# Side-chain changes in a minibinder for a DUF5071 protein

The target is a DUF5071 domain-containing protein from Burkholderiales.

Target sequence: MVAKRKTVPLTAIVPSDAGAVLDAYVPDLANWPTTWQIEPADIAVGQRIVDLLTPFLTDLLTQSVADKTRRRHRDHLWMLGGEIIRRRHEDFDLASLPIETLLLQMIDDEGGPLIWPRITETEQKAFDTTARKLYRFLMQAQEP

Starting binder: MSISEARRFFGFAPSSEELLRPLLSNSQKALEKADRKRAEFGLEAVPEEDYQALLEIEREARAGLATGSDDPAYKQLYKRLREIARSL

Structure prediction before any mutation:
């Protein structure tokens, strides 16, 4: 006797298409914590930052923007993650904050952290555009 | 800008010299916290060995910044500083 009833649990569905598109957009995302690392404990912190940024990176894939613009936003998000790690080392009081709290202290509706003069003023303005988009994304995610 | 191009400008695998600013700023803050703790709870509130280490770290960081020195010892001083700061 052959049982022909088939069931596919929804929880067994693998999100391969979303993961493949994100992997093409940010192929080194899993390595971002390593690129930010100053000490071994930074890996877990960096992974937390990646987890906080991933929904926004995914959201950028749904927006109608040029591929070059999308890649610039990606690169600015990498810069933001690195700046979070760097500032945690420059001020141990910041290192004691939850990462989510620190992120929301470093960005607002006017931009991100001041990196100038390590980058040009023009580069800072472009970075701030990404930071504003991230801030608005995170604020919408908090709305009831 | 690609992630490779951004990494060229913003690498974060620090040389020992890049630890000098963190060493100075954090040792100064730790000394302020240690001084407040001693003023409120007495000299024994901060072990003398730790207090002397903070003074040494601040001196070494200031000297290194003044001369542009790069010394592998700065990584050991950073570990020591972080351990002391966690206890304050």
């Amino acid at each position: 006797m052959v049982a022909k009833r088939k069931t596919v649990p929804l929880t067994a569905i693998v999100p391969s298409d979303a993961g493949a598109v994100l992997d093409a957009y940010v192929p080194d995302l899993a390595n971002w914590p390593t690129t930010w690392q100053i000490e071994p404990a930074d890996i877990a912190v960096g992974q937390r930052i990646v987890d906080l940024l991933t929904p926004f990176l995914t959201d950028l894939l749904t927006q109608s923007v040029a591929d070059k613009t999308r890649r610039r936003h990606r690169d600015h998000l990498w810069m933001l993650g690195g700046e979070i790690i760097r500032r945690r080392h420059e001020d141990f009081d910041l290192a004691s904050l939850p990462i989510e709290t620190l992120l929301l202290q470093m960005i607002d509706d006017e931009g991100g952290p001041l990196i100038w003069p390590r980058i040009t003023e023009t580069e800072q303005k472009a970075f701030d555009t990404t930071a504003r988009k991230l801030y608005r994304f995170l604020m919408q995610a908090q709305e009831p | 800008m690609s992630i490779s191009e951004a990494r060229r400008f913003f690498g974060f695998a620090p040389s020992s010299e890049e630890l000098l600013r963190p060493l100075l700023s954090n040792s100064q803050k730790a000394l302020e916290k240690a001084d407040r703790k001693r003023a409120e709870f007495g000299l024994e509130a901060v072990p003398e060995e730790d207090y002397q280490a903070l003074l040494e770290i601040e001196r070494e960081a200031r000297a290194g910044l003044a001369t542009g020195s790069d010394d592998p010892a700065y990584k050991q001083l950073y570990k020591r500083l972080r351990e002391i700061a966690r206890s304050l």

Every structure and outcome here comes from computational prediction, not from measurement.

1. Would ordering F12E+K33I give me a better binder than I have now? No, the prediction is a worse one. In the starting design, binder loop residue F12 rests against target W36 and R86, and binder K33 forms a salt bridge with target D93. The variant gives up both the ring and the positive charge, and has no reliable placement on the target. Either loss could be responsible.

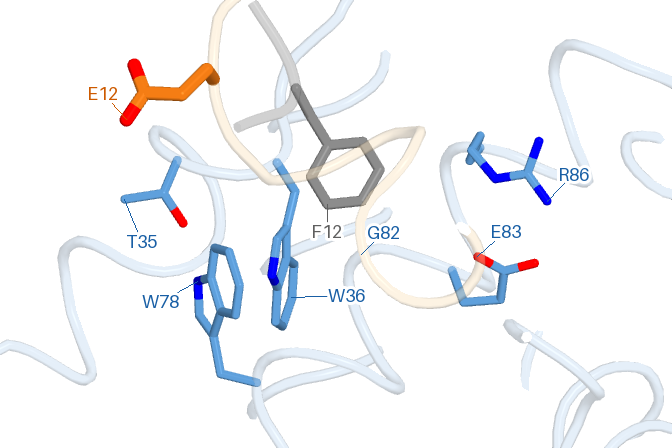
F12E, overlaid on the earlier pose near target W36 and R86, with the old side chain gray, the new one orange and target residues blue. In every panel, a dashed line is a polar contact in that particular model; only those that persist from model to model count as bonds in the text.

2. Is M1V+F12K deleterious to binding? Yes, it is predicted to be. Binder M1 lies against target D75, which the shorter valine may not reach, and lysine at 12 would bring a positive charge near target R86. Both explanations are tentative, because the new complex is too uncertain to read.

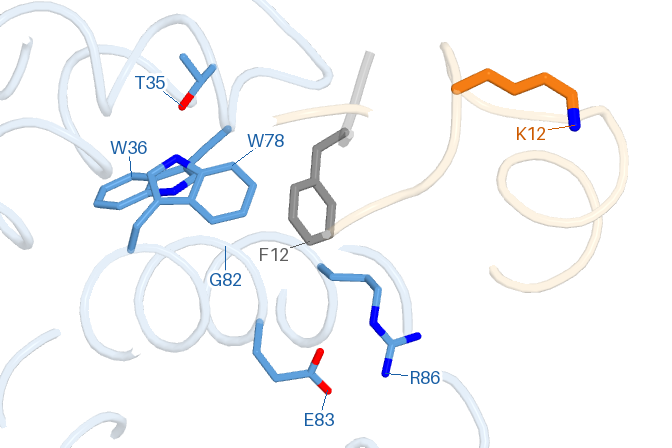
F12K, overlaid on the earlier pose beside target W36, W78 and R86.

3. Does P14R+N26E strengthen or weaken the complex? It weakens the modelled complex, leaving no dependable pose. Binder P14 touches target I38, while binder N26, on helix 2, hydrogen-bonds to the backbone of target H89 and F92. Glutamate cannot donate hydrogen bonds as asparagine does, a plausible cost, though P14R may contribute.

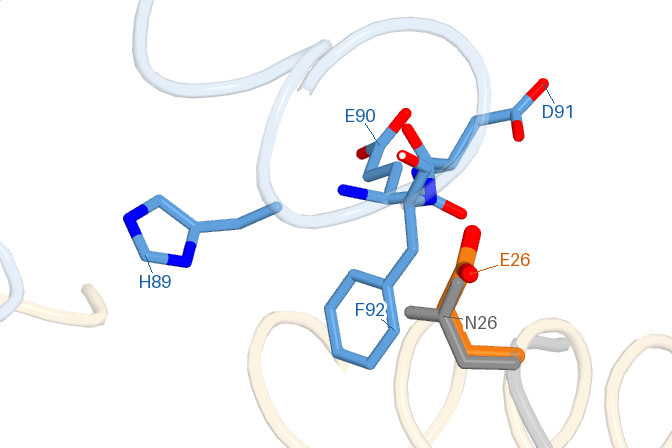
N26E, superimposed on the earlier pose beside target H89 through F92.

4. Is there any binding benefit from M1I+F12A? None, it is a predicted liability. Alanine leaves only a methyl group where the binder's ring meets target W36 and R86. The starting design may depend on that packing, but M1 changes too, and the variant's contacts are unresolved.

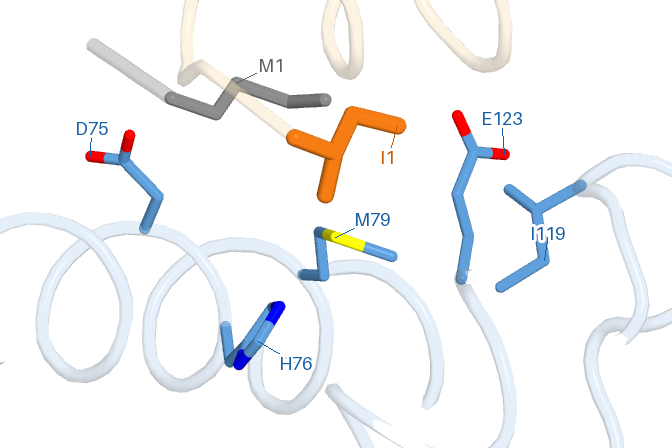
M1I, with target D75, H76 and M79.

5. Does F12S+K29R+K33M leave the target bound more firmly? No, less firmly, by the prediction. On binder helix 2, K29 pairs with target D91 and D93, and binder K33 shares the latter. Arginine keeps its position's charge, but methionine is neutral and serine removes the loop's ring. With no trustworthy pose, the cause stays open.

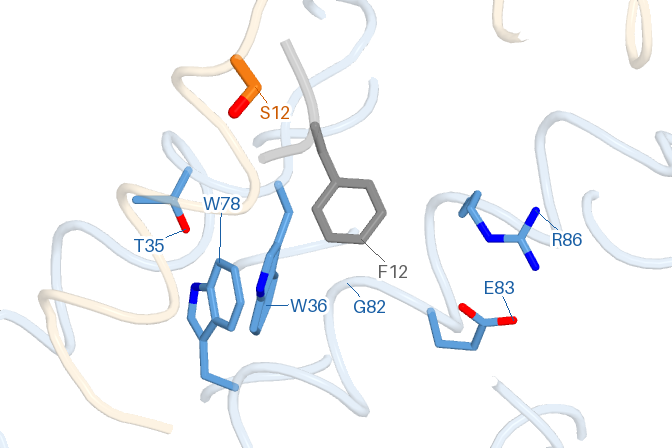
F12S, placed on the earlier pose near target W36 and R86.

6. Does binding rise after R7I+K33W? No, predicted binding falls, so the starting design stays. R7, on binder helix 1, has no stable target partner, which makes the loss of binder K33's salt bridge to target D93 the easier explanation. There is no clear bound arrangement to check this against.

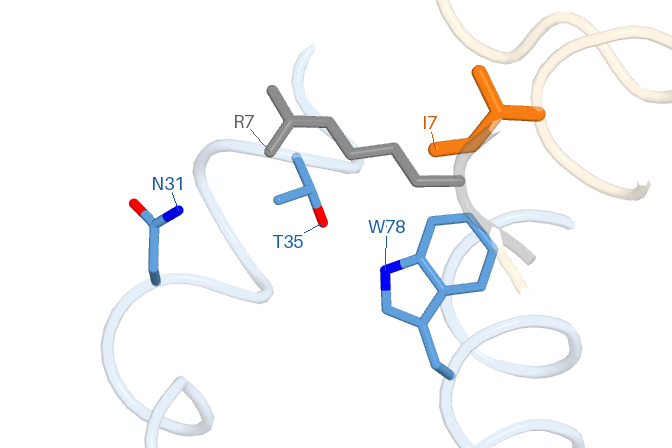
R7I, with target N31, T35 and W78.

7. Would ordering P22I+L54I get me a better binder? Yes, a better one is predicted, and both substitutions carry forward. On binder helix 2, P22 leans on target H89, whereas I22 leans on target E90. Binder N26 likewise moves a backbone-directed hydrogen bond from target H89 to E90, and binder S25 loses its bond there. Replacing proline may let the helix settle more comfortably, although I54, on binder helix 3 without steady target contact, could help indirectly.

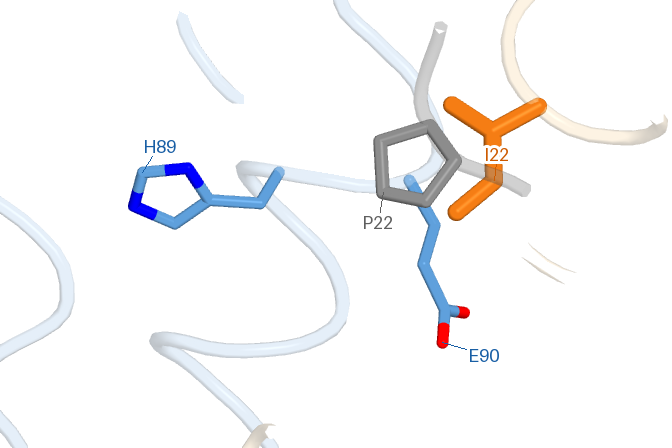
P22I, with target H89 and E90.

8. Does F9M+F12D+K29H harm binding? Yes, the computed harm is large. In the best design so far, F9 meets target I119, F12 now meets target I38 and H89, and K29 pairs with target D91. Removing two rings and a dependable positive charge may strip away too much at once, and no credible pose remains.

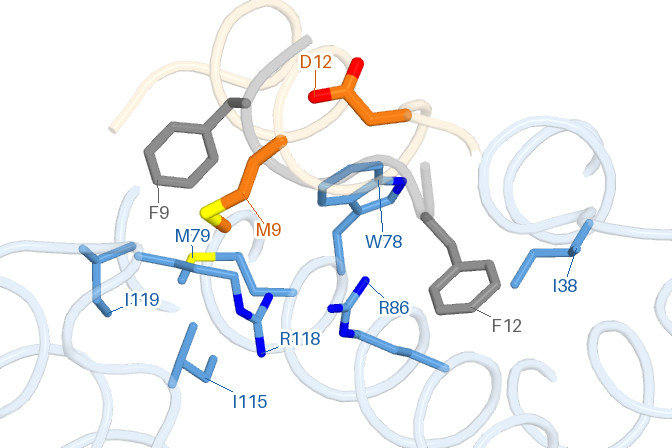
F9M+F12D, with target I38, R86 and I119 among the residues shown.

9. Does F12M+K29Y make the complex stronger or weaker? Far weaker, in the prediction. Methionine keeps binder position 12 hydrophobic but offers no flat face to target I38 and H89, and tyrosine cannot form lysine's salt bridge with target D91. The placement becomes uncertain, and either substitution could be the reason.

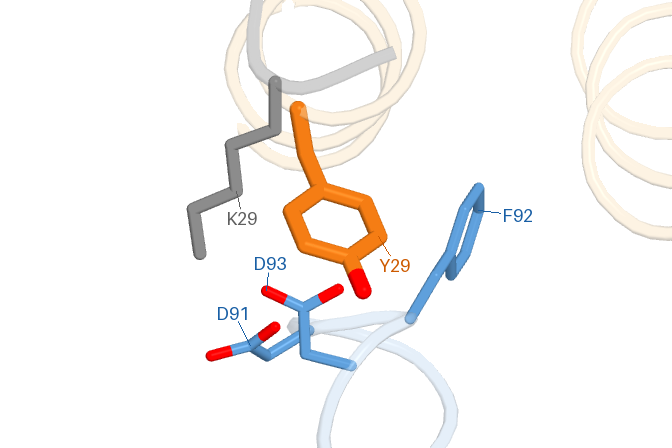
K29Y, overlaid on the earlier pose by target D91, F92 and D93.

10. Does R7S+F10R bring any binding benefit? No, it is expected to be a liability. Binder loop residue F10 covers target W78, M79 and G82, while its arginine replacement only grazes target R118. Binder position 7 loses a faint touch on target T34 and T35. As the pose shifts, binder A6 leaves target W78 and binder F12 moves onto target W36, W78 and G82. This largely nonpolar patch seems a poor match for a charge at 10.

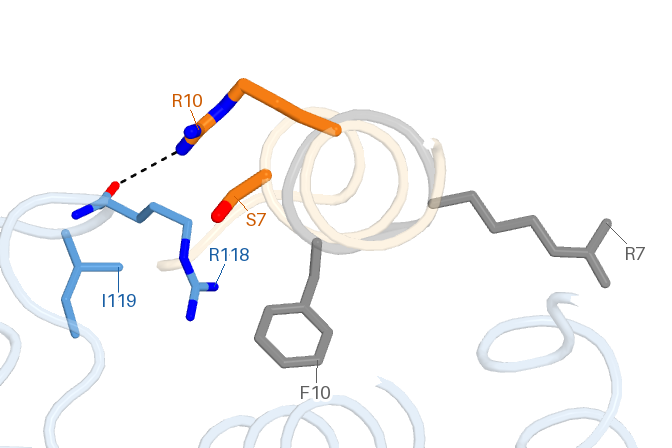
R7S+F10R near target R118 and I119, with the old binder overlaid on the new pose.

11. Is the target held more firmly with R7H+L81I than with the best design so far? No, far less firmly, as modelled. Binder R7 only brushes target T34 and T35, but L81, on binder helix 4, sits against target F92. Isoleucine branches closer to the backbone and may spoil that fit, though no usable pose confirms this or clears R7H.

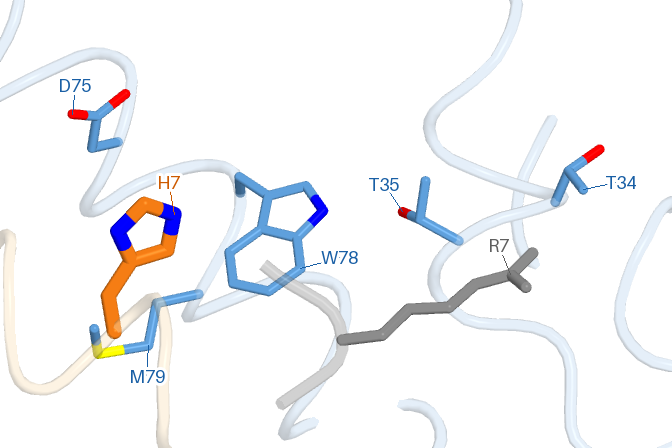
R7H, superimposed on the earlier pose near target T34, T35 and W78.

12. Does binding go up after N26W+R82Y? No, computed binding drops steeply, with no settled pose. Binder N26 hydrogen-bonds to the backbone of target E90 and F92. Binder R82, on helix 4, makes a salt bridge with target E39 and a hydrogen bond with target H89. Both also flank target F92, and bulky rings probably cannot reproduce this polar network.

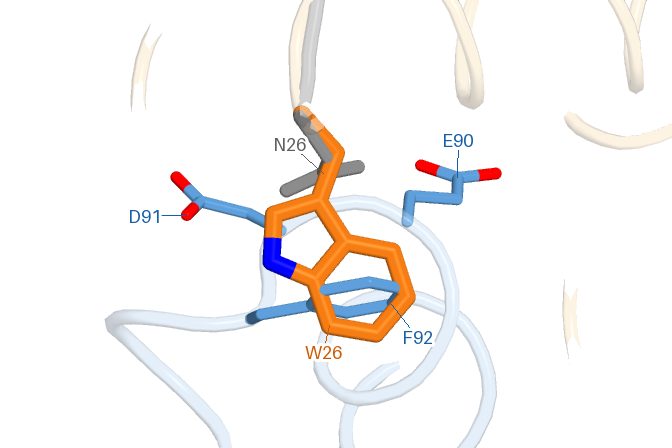
N26W, placed on the earlier pose beside target E90, D91 and F92.

13. Would I get a better binder by ordering K33M+L81Y? No, a much worse one is predicted. Methionine forfeits the salt bridge to target D93, and tyrosine may be too large for leucine's place against target F92. The binder cannot be positioned with confidence, and the two effects cannot be separated.

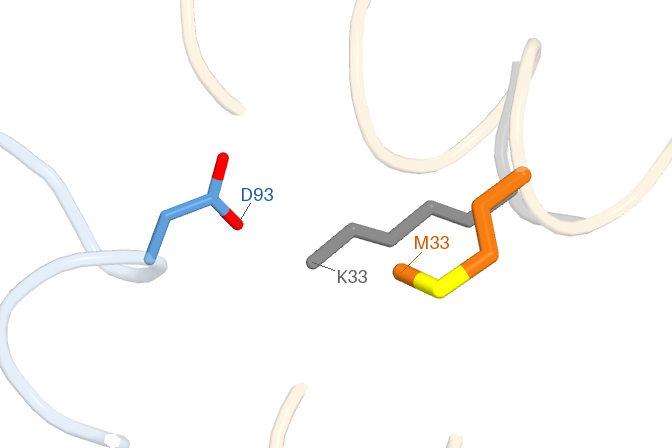
K33M, overlaid on the earlier pose next to target D93.

14. Is A6G+A85Q deleterious to binding? Yes, severely, according to the prediction. These binder alanines touch target rings: A6 on helix 1 meets W78, and A85 on helix 4 meets F92. Glycine could loosen its helix and glutamine could crowd the target, but the variant yields no reliable contacts to inspect.

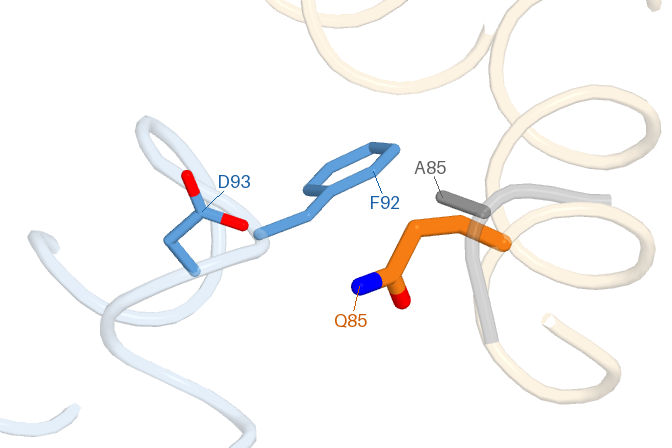
A85Q, with target F92 and D93.

15. Does R7A+P14F+A85S strengthen or weaken the complex? It strengthens the predicted complex, and all three substitutions are kept. Binder P14 has no lasting contact by this stage, whereas F14 reaches target I38, R86, H89 and E90. Binder A7 meets target W78, and binder S85 only skims target F92. The pose shifts, bringing binder F12 onto target W36, W78 and G82. The new ring's broad packing is an appealing explanation, but it is not tested alone.

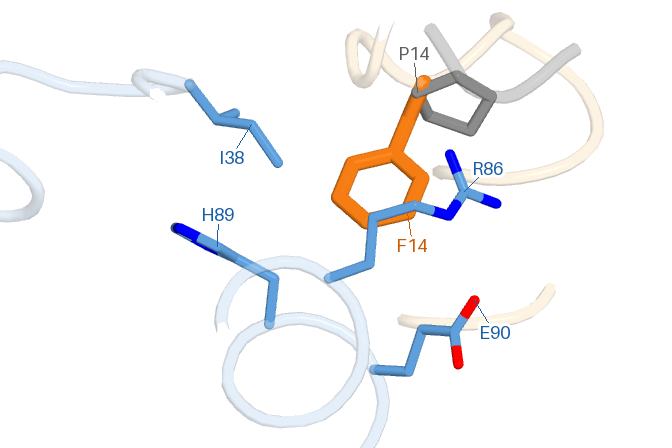
P14F, with target I38, R86, H89 and E90.

16. Any binding benefit from S4H+F12L? Neither benefit nor harm is predicted, and the pair is not kept. Binder position 4 has no steady contact either way. Binder F12 lies against target W36, W78, G82 and R86, with a backbone hydrogen bond to the last, while leucine just brushes target I38 and R86. Binder K29 gains a salt bridge to target D93. The ring at 12 looks dispensable here, perhaps because binder F14 now supports the loop.

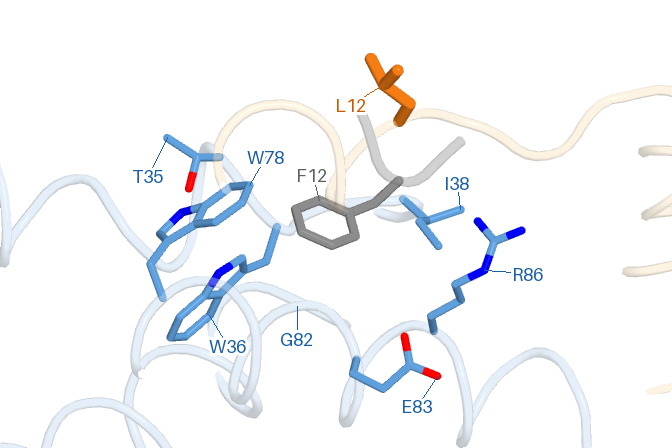
F12L, with target W36, I38, W78 and R86.

17. Does E18D+N26S leave the target more firmly bound? No, it is expected to be far less firmly bound. Both substitutions shorten polar side chains on binder helix 2. Aspartate may fall short of E18's salt-bridge partner, target R86, and serine may miss the backbone of target E90 and F92. No convincing pose emerges to test either idea.

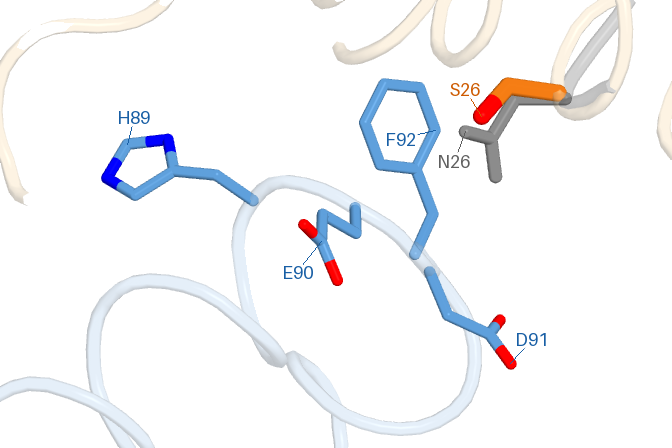
N26S, superimposed on the earlier pose by target E90 and F92.

18. Does binding rise with F10W+F12E? Yes, predicted binding rises greatly, making this the best design so far. Binder F10 has come to contact only target I119, but W10 spreads across target W78, M79, G82 and I115 and hydrogen-bonds to target E83. Tryptophan's broad ring and NH group seem well suited to a nonpolar patch with an acidic edge. Binder E12 hardly touches target I38 and R86. Binder F9 gains a backbone hydrogen bond to target R86 and packing against target R118, and binder K29 adds a bridge to target D93. F12E also appears in the unsuccessful first variant, so its surroundings probably matter.

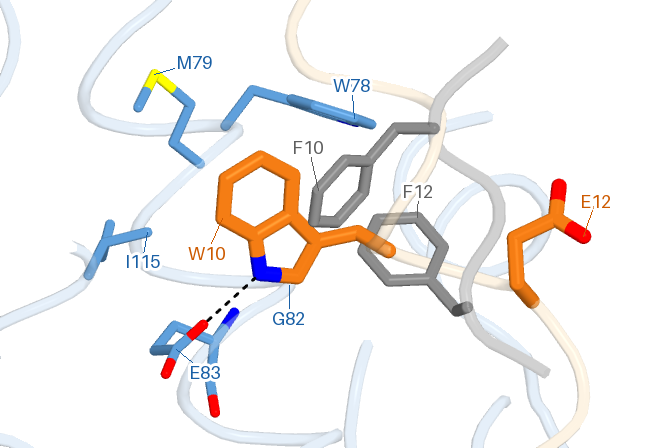
F10W+F12E near target W78, M79, G82, E83 and I115, with the old binder overlaid on the new pose.

19. Would ordering W10A+F14R improve on the binder I have now? No, the prediction is far worse. Of tryptophan's partners, binder A10 keeps only target W78, and binder R14 makes just glancing contact with target I38 and H89. Binder F9 also loses its backbone bond to target R86. This suggests that one or both rings anchor the loop.

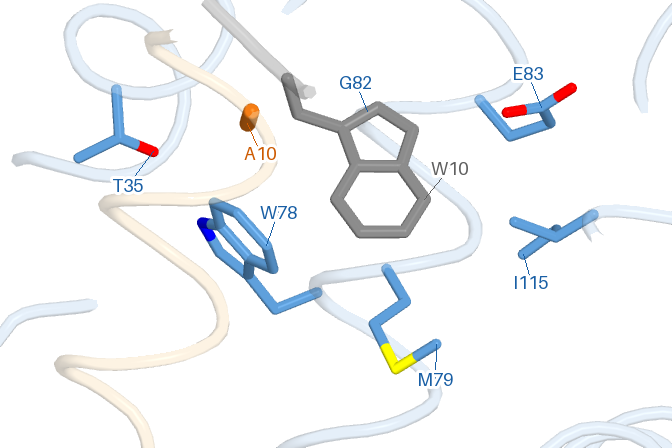
W10A, with target W78, M79, E83 and I115.

The best design overall is variant 18, predicted to bind far better than the start. It carries R7A+F10W+F12E+P14F+P22I+L54I+A85S.

Final binder: MSISEAARFWGEAFSSEELLRILLSNSQKALEKADRKRAEFGLEAVPEEDYQAILEIEREARAGLATGSDDPAYKQLYKRLREISRSL

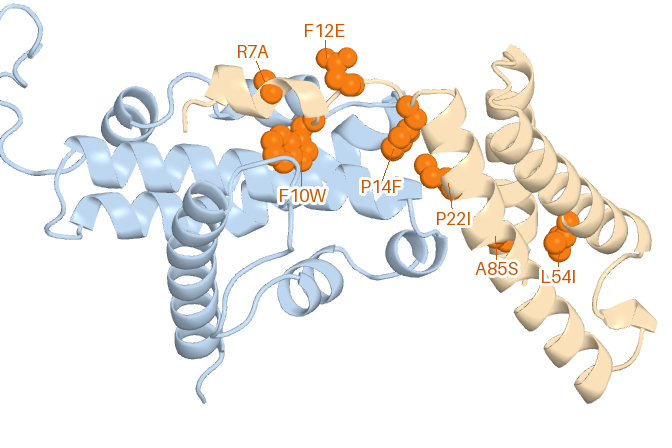
The final complex, with the target pale blue, the binder pale orange and side chains that differ from the start as orange spheres.

What does this target want from a binder? Every variant combines substitutions, so preferences at single positions are inferences. The predictions favor large aromatic residues in the binder's loop: tryptophan at 10, covering target W78, M79, G82 and I115 while bonding to E83, and phenylalanine at 14, against target I38, R86, H89 and E90. With those present, binder position 12 needs no ring.

Around target F92, they favor keeping binder N26 for its hydrogen bonds to the backbone, Y78 and L81 for packing, and a small residue at 85, with binder I22 against nearby target E90. They also favor complementary charges: binder E18 with target R86, binder K29 and K33 with the target's D91 and D93 patch, and binder R82 with target E39. The changes to avoid in the binder are arginine at 10 or 14, a tiny side chain at 10, replacements for N26 or L81, bulk at 85, and loss of those salt bridges.